Nanobody edits against a plasmid stabilization system protein

Target sequence: MARIAWTKSAAKQLLKIDTRYRKPITQKVSELTSFPDVNLDLKKLFGNGGDYRLRVGDYRIIFNLIDGEPVVIEITRIARRTSKTW

Starting nanobody (VHH, 113 residues): QVQLQESGGGLVQPGGSLRLSCAASGTGSTLRFMGWYRQAPGKERELVASILGKSSINYAESVEGRFTISRDNVKNTLYLQMNSLKPEDTAMYYCRDYLSKSWGQGTQVTVSS

Folding the sequences together gives this model.
Amino acid sequence: MARIAWTKSAAKQLLKIDTRYRKPITQKVSELTSFPDVNLDLKKLFGNGGDYRLRVGDYRIIFNLIDGEPVVIEITRIARRTSKTW
Amino acid sequence: QVQLQESGGGLVQPGGSLRLSCAASGTGSTLRFMGWYRQAPGKERELVASILGKSSINYAESVEGRFTISRDNVKNTLYLQMNSLKPEDTAMYYCRDYLSKSWGQGTQVTVSS
Repeated sequence: MARIAWTKSAAKQLLKIDTRYRKPITQKVSELTSFPDVNLDLKKLFGNGGDYRLRVGDYRIIFNLIDGEPVVIEITRIARRTSKTW
Repeated sequence: QVQLQESGGGLVQPGGSLRLSCAASGTGSTLRFMGWYRQAPGKERELVASILGKSSINYAESVEGRFTISRDNVKNTLYLQMNSLKPEDTAMYYCRDYLSKSWGQGTQVTVSS
């Protein structure tokens, strides 16, 4: 079992997201409480760093793990994959 | 504290196959957040495959379709099935437990005629 924590930055990013897309994100993030036995679209980010990515539709949720009892999953960033002008 | 021991490396001809094993001990580890890495001489250690949670599996592009990661929770062992091996797969292969931050000592894979 894990506890979910949001950084101030990630919480602000969530509030900027259209309400229609916000709920699916919070639902998938809440499923991380079943850590480590989760069934989610996860990826380990490059190198030996501690960061992971959870994918929810077009959104990528970046989190790290903070050791403890319980383990804390800290959500640090939400980003949307966009094809904006390069 | 998790201890990891790799095995199954060796010398094999191009096109051959090997299965690497990573036995975990010293904890009640579920092998839920694990990865295989490799390091060729003069290069940095690179991620080859990962398995996160129940079934979230990812592969490096260079090995996708040829390598398969799996685990056996009864034997507390992580596997890497390596098919269609190429000389560029020659490296020391390491397993990692992301939760305990442990590394194995490595097993050498050499693909050469």

The site on this plasmid stabilization system protein took in a loop from F35 to D41, the strand residues L42, K43, K44, Y52, F63 and L65, and the loop residues F46 and D67. It mixed hydrophobic side chains with charges of both signs. All structures here were modeled and all outcomes computed, so read every binding effect as a prediction rather than a measurement.

Numbering runs sequentially along each chain, not by an antibody scheme. Edits always refer to the binder, and each mutant was built on and compared with the baseline, meaning the best design up to that point.

The first mutant, K54I in CDR2, was favored by the calculation. Isoleucine lay against target D37, V38 and N39 just as lysine had, and kept the backbone-to-backbone hydrogen bond to V38. The contacts offered no explanation, though a β-branched residue may suit a backbone paired in this way. I54 entered the baseline.

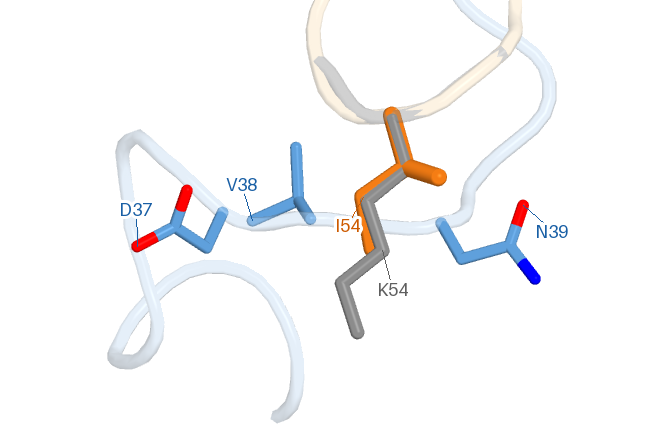
K54I beside target D37, V38 and N39, with the old side chain in gray, the new one in orange and target residues in blue. The close-ups each come from a single predicted structure, whose polar contacts are dashed; the discussion ignores those that don't recur across predictions.

F33W in CDR1 together with Y98D in CDR3 gave stronger predicted binding. The phenylalanine had sat among target F35, P36, V38, L42 and Y52. Tryptophan kept those neighbors, reached F63 and L65, and hydrogen-bonded to the P36 backbone, as its larger ring and NH group allow. Where tyrosine had only rested on target K44, aspartate added a salt bridge to it and a hydrogen bond to target Y52. Binder Y37 also gained a hydrogen bond to K44, while binder R96 ended up near that like charge. Either edit could have supplied the gain, and both were carried forward.

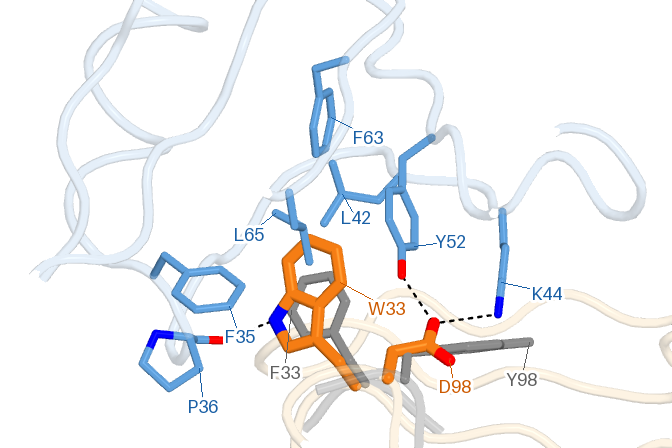
F33W and Y98D with target F35, P36, L42, K44, Y52, F63 and L65.

With T30L in CDR1 and L52R in CDR2, predicted binding was far weaker. Binder T30 had only grazed target P36, whereas binder L52 had nestled against target L42, K43, K44 and Y52. The mutant could not be placed reliably, leaving no new contacts to read. An arginine beside the target's lysines was a plausible culprit, but was not tested alone.

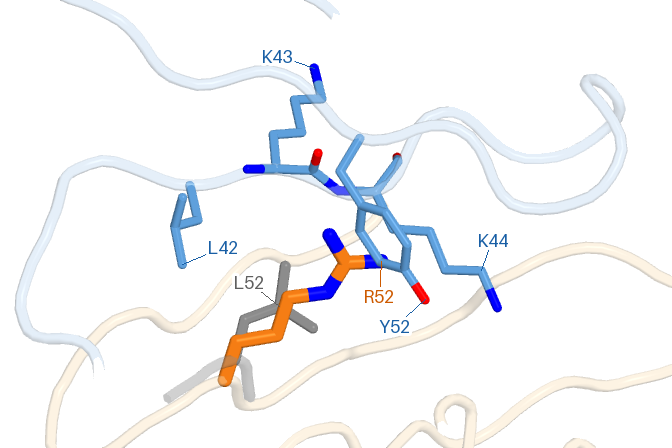
L52R laid onto the earlier design's pose, with target L42, K43, K44 and Y52.

The calculation strongly disfavored L52M with G53S, both in CDR2. Methionine kept most of leucine's neighbors but lost target K43. Serine touched target V38 and hydrogen-bonded to its backbone, while binder I54 lost its own backbone bond to V38 and its contact with D37. Binder R32 also left target P36. The pair seemed to have disturbed how CDR2 lay along the target loop.

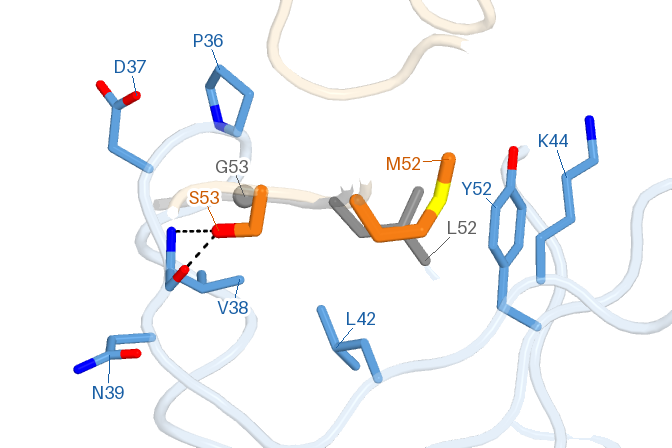
L52M and G53S with target P36 through N39, L42, K44 and Y52.

N58F in CDR2 plus K101M in CDR3 led to much weaker predicted binding. Phenylalanine stayed on target K43 and reached F46, but gave up asparagine's hydrogen bond to the L42 backbone. Methionine could not replace lysine's salt bridge and only brushed target D67. The extra hydrophobic contact apparently did not make up for the polar ones lost.

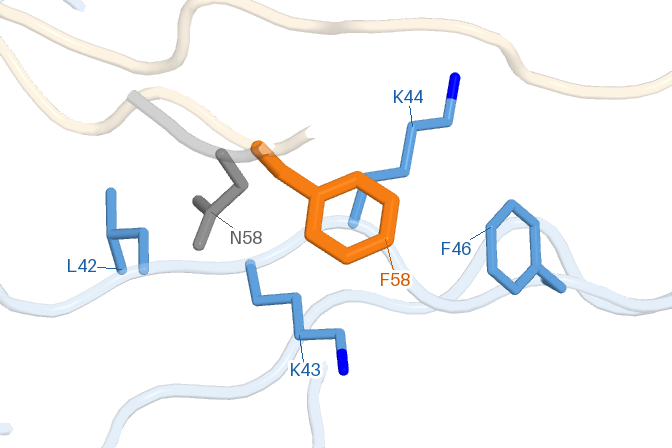
N58F near target L42, K43, K44 and F46.

R32M in CDR1 left predicted binding about the same. Arginine had rested on target P36 and formed a salt bridge with D37, and methionine lay against both without a charge. Either that bridge was worth little or the new packing offset its loss. The baseline kept R32.

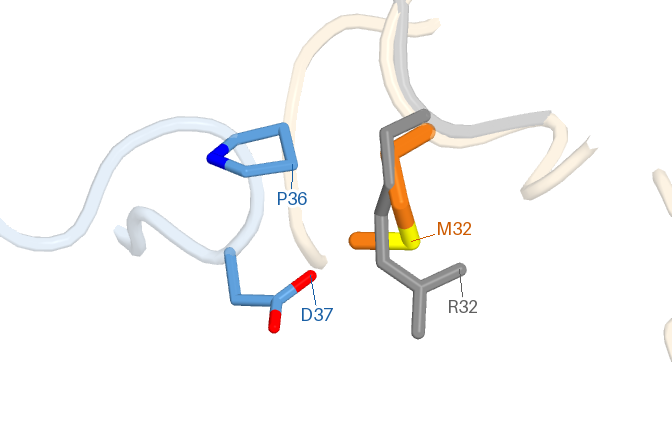
R32M beside target P36 and D37.

The calculation was likewise indifferent to K101R. Arginine preserved the salt bridge to target D67, suggesting that either positive side chain could serve. Binder S56 lost a hydrogen bond to the target's L40 backbone at no evident cost, and K101 stayed.

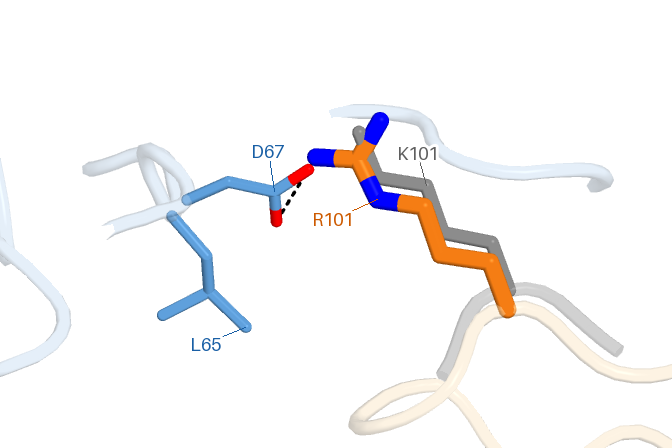
K101R with target L65 and D67.

G53K in CDR2 with L99I in CDR3 was heavily disfavored by the calculation. Lysine merely skimmed target D37, V38 and N39, and isoleucine held P36 but lost leucine's contact with F35. The changes spread further: binder W33 came away from target P36 and F63, binder I54 left D37, and binder N58 found K44 and F46. Both mutants that replaced G53 had now unsettled I54, hinting that the loop needed glycine's small size or flexibility, though neither isolated it.

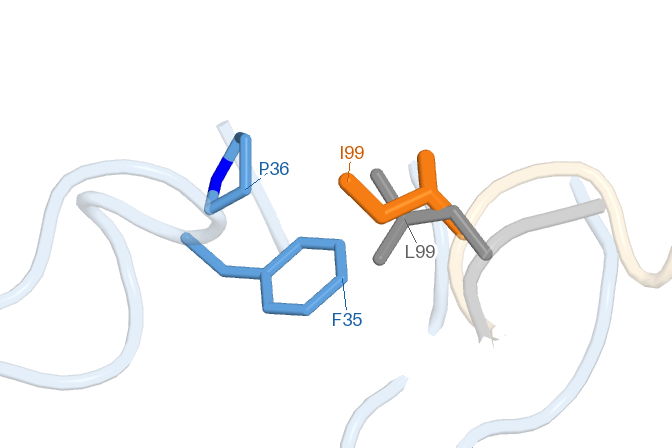
L99I beside target F35 and P36.

Predicted binding was weaker for D98L. Leucine still touched target K44, but lost the salt bridge and the hydrogen bond to target Y52. The bonds from binder Y37 to K44 and from binder S56 to L40 also went. Binder R96 no longer sat near K44, yet that relief was evidently not enough. This single edit pointed to a real contribution from aspartate's polar contacts.

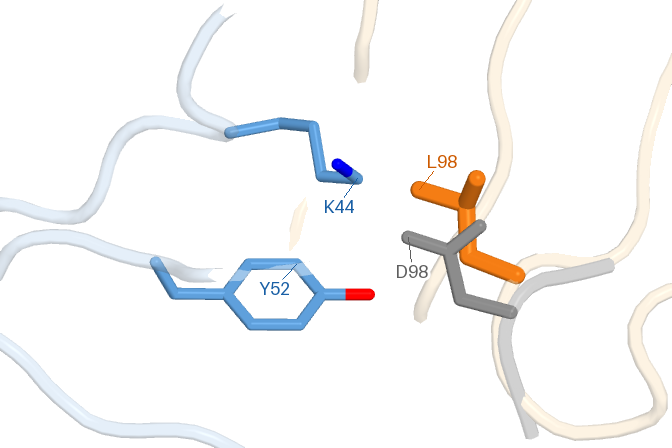
D98L with target K44 and Y52.

L99P made essentially no difference to predicted binding. Proline stayed on target F35 and let go of P36, and binder S56 again lost its bond to L40. Position 99 thus appeared to have some latitude, but the baseline retained leucine.

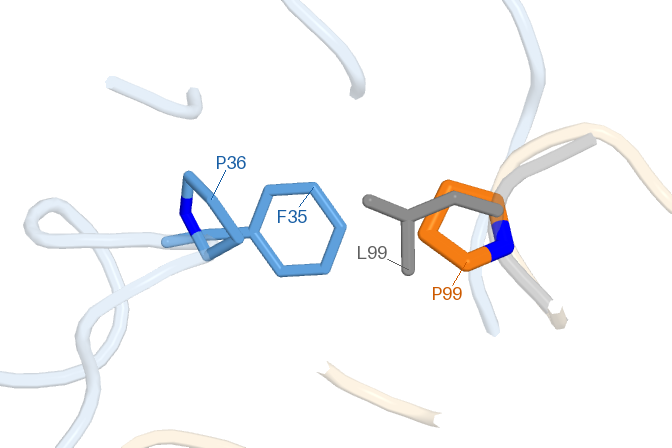
L99P beside target F35 and P36.

For L52H, predicted binding came out far weaker. Histidine touched target L42, K44 and Y52 but, like methionine earlier, missed K43. With no second edit involved, this showed that binder position 52 was sensitive in its own right. A rigid, polar ring may have fitted poorly where leucine had met both hydrophobic residues and the lysine stems.

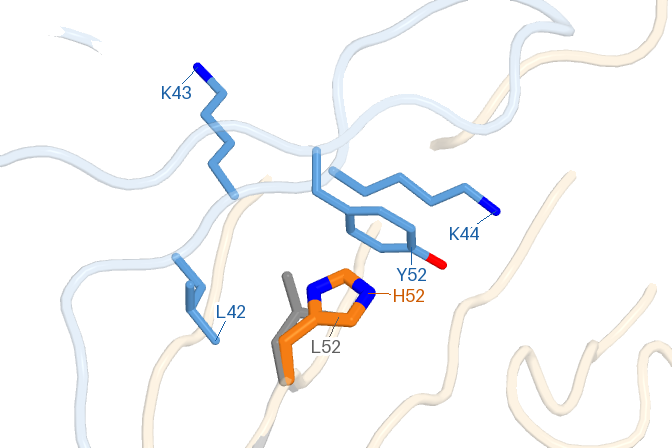
L52H with target L42, K43, K44 and Y52.

L52S combined with S56F, both in CDR2, was sharply disfavored by the calculation. No trustworthy complex emerged, so any reason is conjecture. Serine would offer little of leucine's packing, and phenylalanine lacks the hydroxyl of binder S56, which had hydrogen-bonded to the backbone of target L40 and L42.

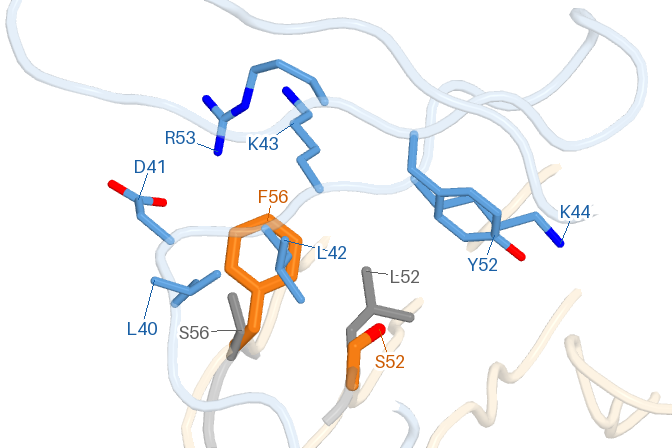
S56F and L52S laid onto the earlier design's pose, with target L40 through K44, Y52 and R53.

Pairing W33L with L52D also made predicted binding far weaker, and the binder's placement was again uncertain. Leucine would cover less of the hydrophobic patch than tryptophan and could not make its side-chain hydrogen bond. Aspartate would put a charge against target L42 and Y52, which the nearby lysines might not compensate for. The two effects could not be separated.

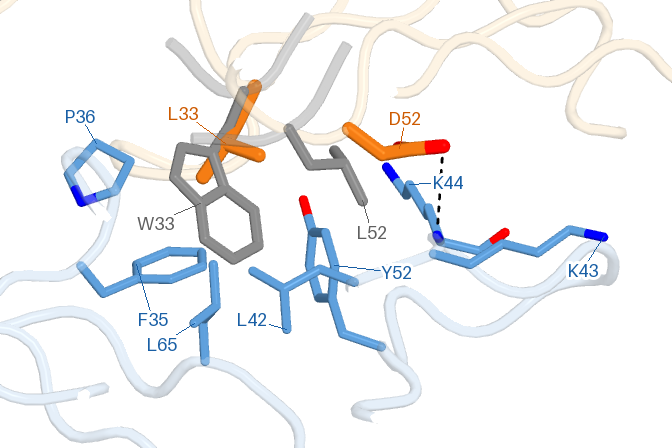
W33L and L52D with target F35, P36, L42, K43, K44, Y52 and L65.

The calculation disfavored N58Q. The amide, now longer by a methylene, still lay on target K43 but hydrogen-bonded to the backbone of K44 in place of L42. Asparagine's shorter reach may have suited this strand better.

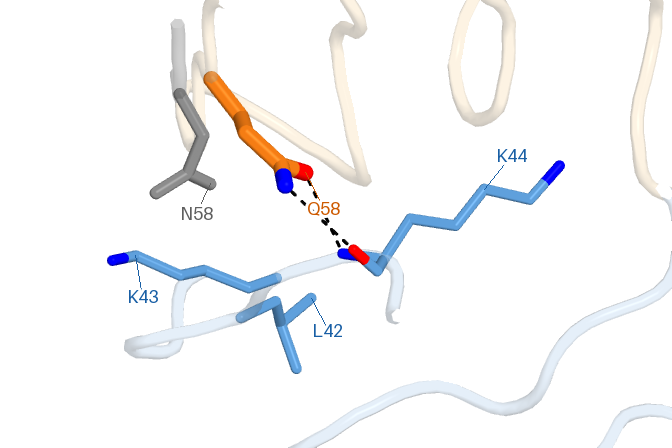
N58Q along target L42, K43 and K44.

L52Q with L99I produced about the same predicted binding as the baseline. Glutamine lost target K44 but kept L42, K43 and Y52, and added a hydrogen bond to the L42 backbone. Isoleucine touched only target F35. Binder S50 picked up K44, and binder A60 reached F46. Binder N58 switched its bond from L42 to K44, so that switch was not always costly. Position 52 therefore did not strictly require a hydrophobic residue, and the tolerance of L99I here cast more suspicion on G53K in the earlier pair. Neither edit was adopted.

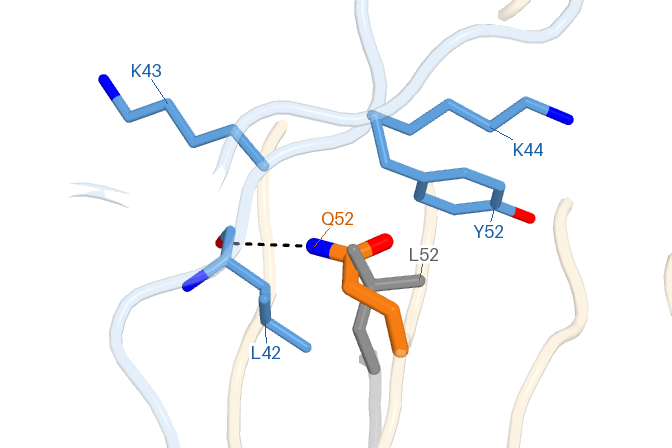
L52Q with target L42, K43, K44 and Y52.

T30R with R32M, both in CDR1, was favored by the calculation. Where threonine had barely reached target P36, arginine formed a salt bridge with D37. Methionine lay against P36 and D37, so the loop now had both the charge pairing and the packing. Since R32M alone had been neutral, the gain probably came from R30, although it may have depended on M32. Both joined the baseline.

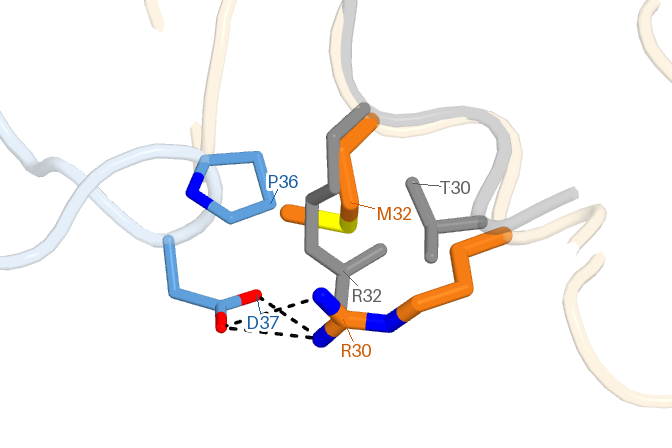
T30R and R32M with target P36 and D37.

Predicted binding became weaker with L99F plus K101G in CDR3. Phenylalanine touched target F35 and P36 as leucine had, while glycine lost the D67 salt bridge and made no lasting contact. Binder L47 gained contact with target K44. The missing bridge was a likely cause, consistent with the K101M pair, but the bulkier ring could also have contributed.

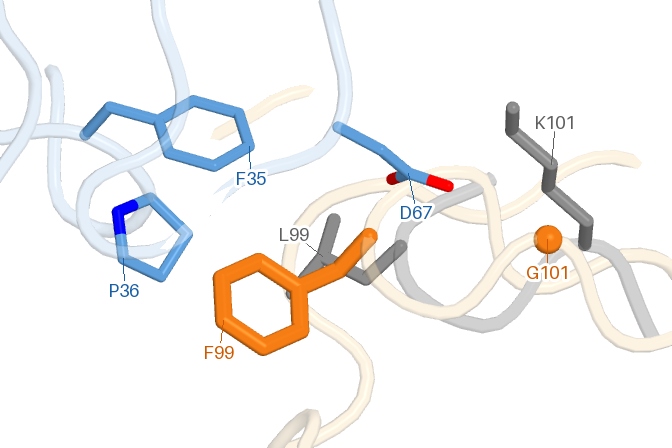
L99F and K101G with target F35, P36 and D67.

The calculation came down strongly against D98S with L99Y. Serine kept the hydrogen bond to target Y52 but lost both the packing and the salt bridge with K44. Tyrosine retained leucine's neighbors, F35 and P36. Binder Y37 lost its bond to K44, and binder I54 slipped off D37. A hydrogen bond alone seemed a poor substitute for the charge at 98, though tyrosine may have shared the blame.

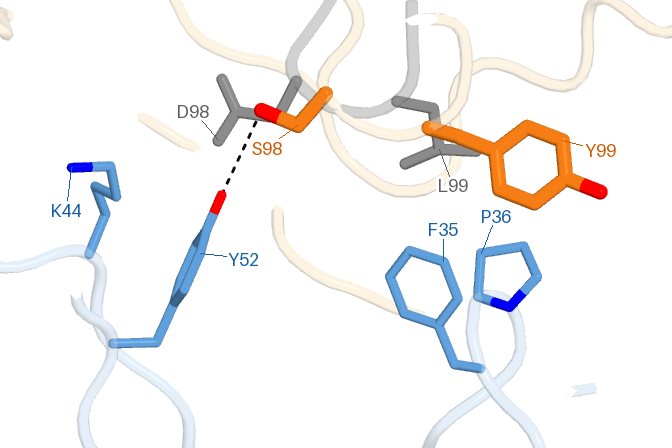
D98S and L99Y with target F35, P36, K44 and Y52.

N58S with D98Y gave weaker predicted binding. Serine scarcely reached target L42 and K43 and lost asparagine's backbone hydrogen bond. Tyrosine, the starting residue at 98, rested on target K44 without the salt bridge or the bond to target Y52. As with the other replacements of D98, the bond from binder Y37 to K44 disappeared too. The baseline stood.

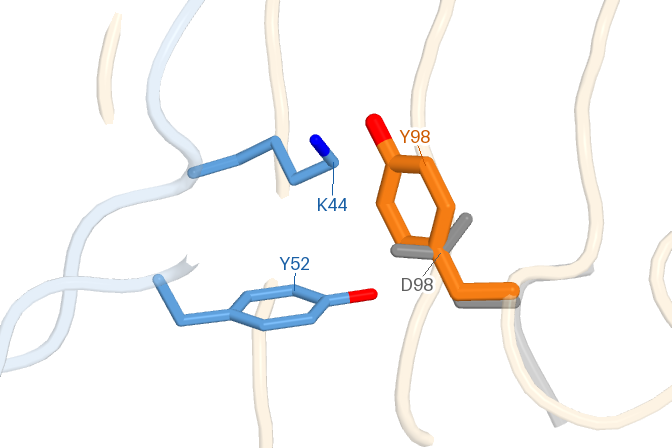
D98Y with target K44 and Y52.

The best design overall carried T30R, R32M, F33W, K54I and Y98D. Its predicted binding was far stronger than that of the starting nanobody, and its interface was modeled with confidence.

Final sequence: QVQLQESGGGLVQPGGSLRLSCAASGTGSRLMWMGWYRQAPGKERELVASILGISSINYAESVEGRFTISRDNVKNTLYLQMNSLKPEDTAMYYCRDDLSKSWGQGTQVTVSS

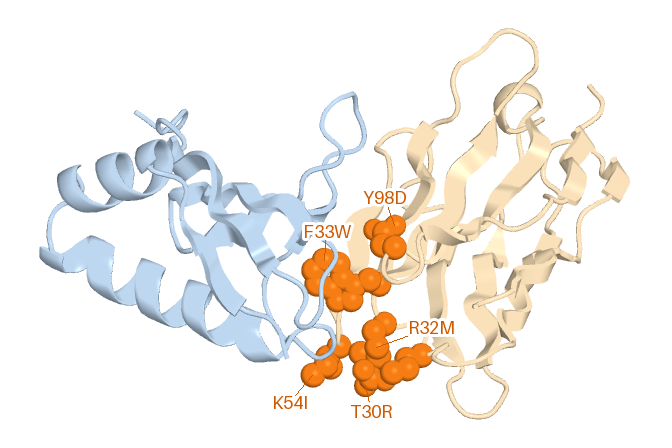
The whole final complex, with the target in pale blue, the binder in pale orange and the side chains that differ from the start as orange spheres.

For this target, the predictions favored a large aromatic at binder position 33, where tryptophan spanned the hydrophobic patch from target F35 to F63 and L65, although it was never tested alone. They favored matching the surrounding charges, with aspartate at 98 for target K44, arginine at 30 for D37 alongside methionine at 32, and lysine or arginine at 101 for D67. In CDR2 they favored leucine at 52, glycine at 53, isoleucine at 54, and short polar residues, S56 and N58, to hydrogen-bond with the target backbone. Position 99 accepted leucine, proline and, in one pairing, isoleucine.

The calculation disfavored removing the charge at 98, lengthening N58 and placing histidine at 52, where glutamine was the only replacement to hold level, and that in a pair. On the less direct evidence of paired edits, the predictions also argued against a side chain at 53, a smaller residue at 33, an uncharged residue at 101, and aromatic rings at 56, 58 or 99.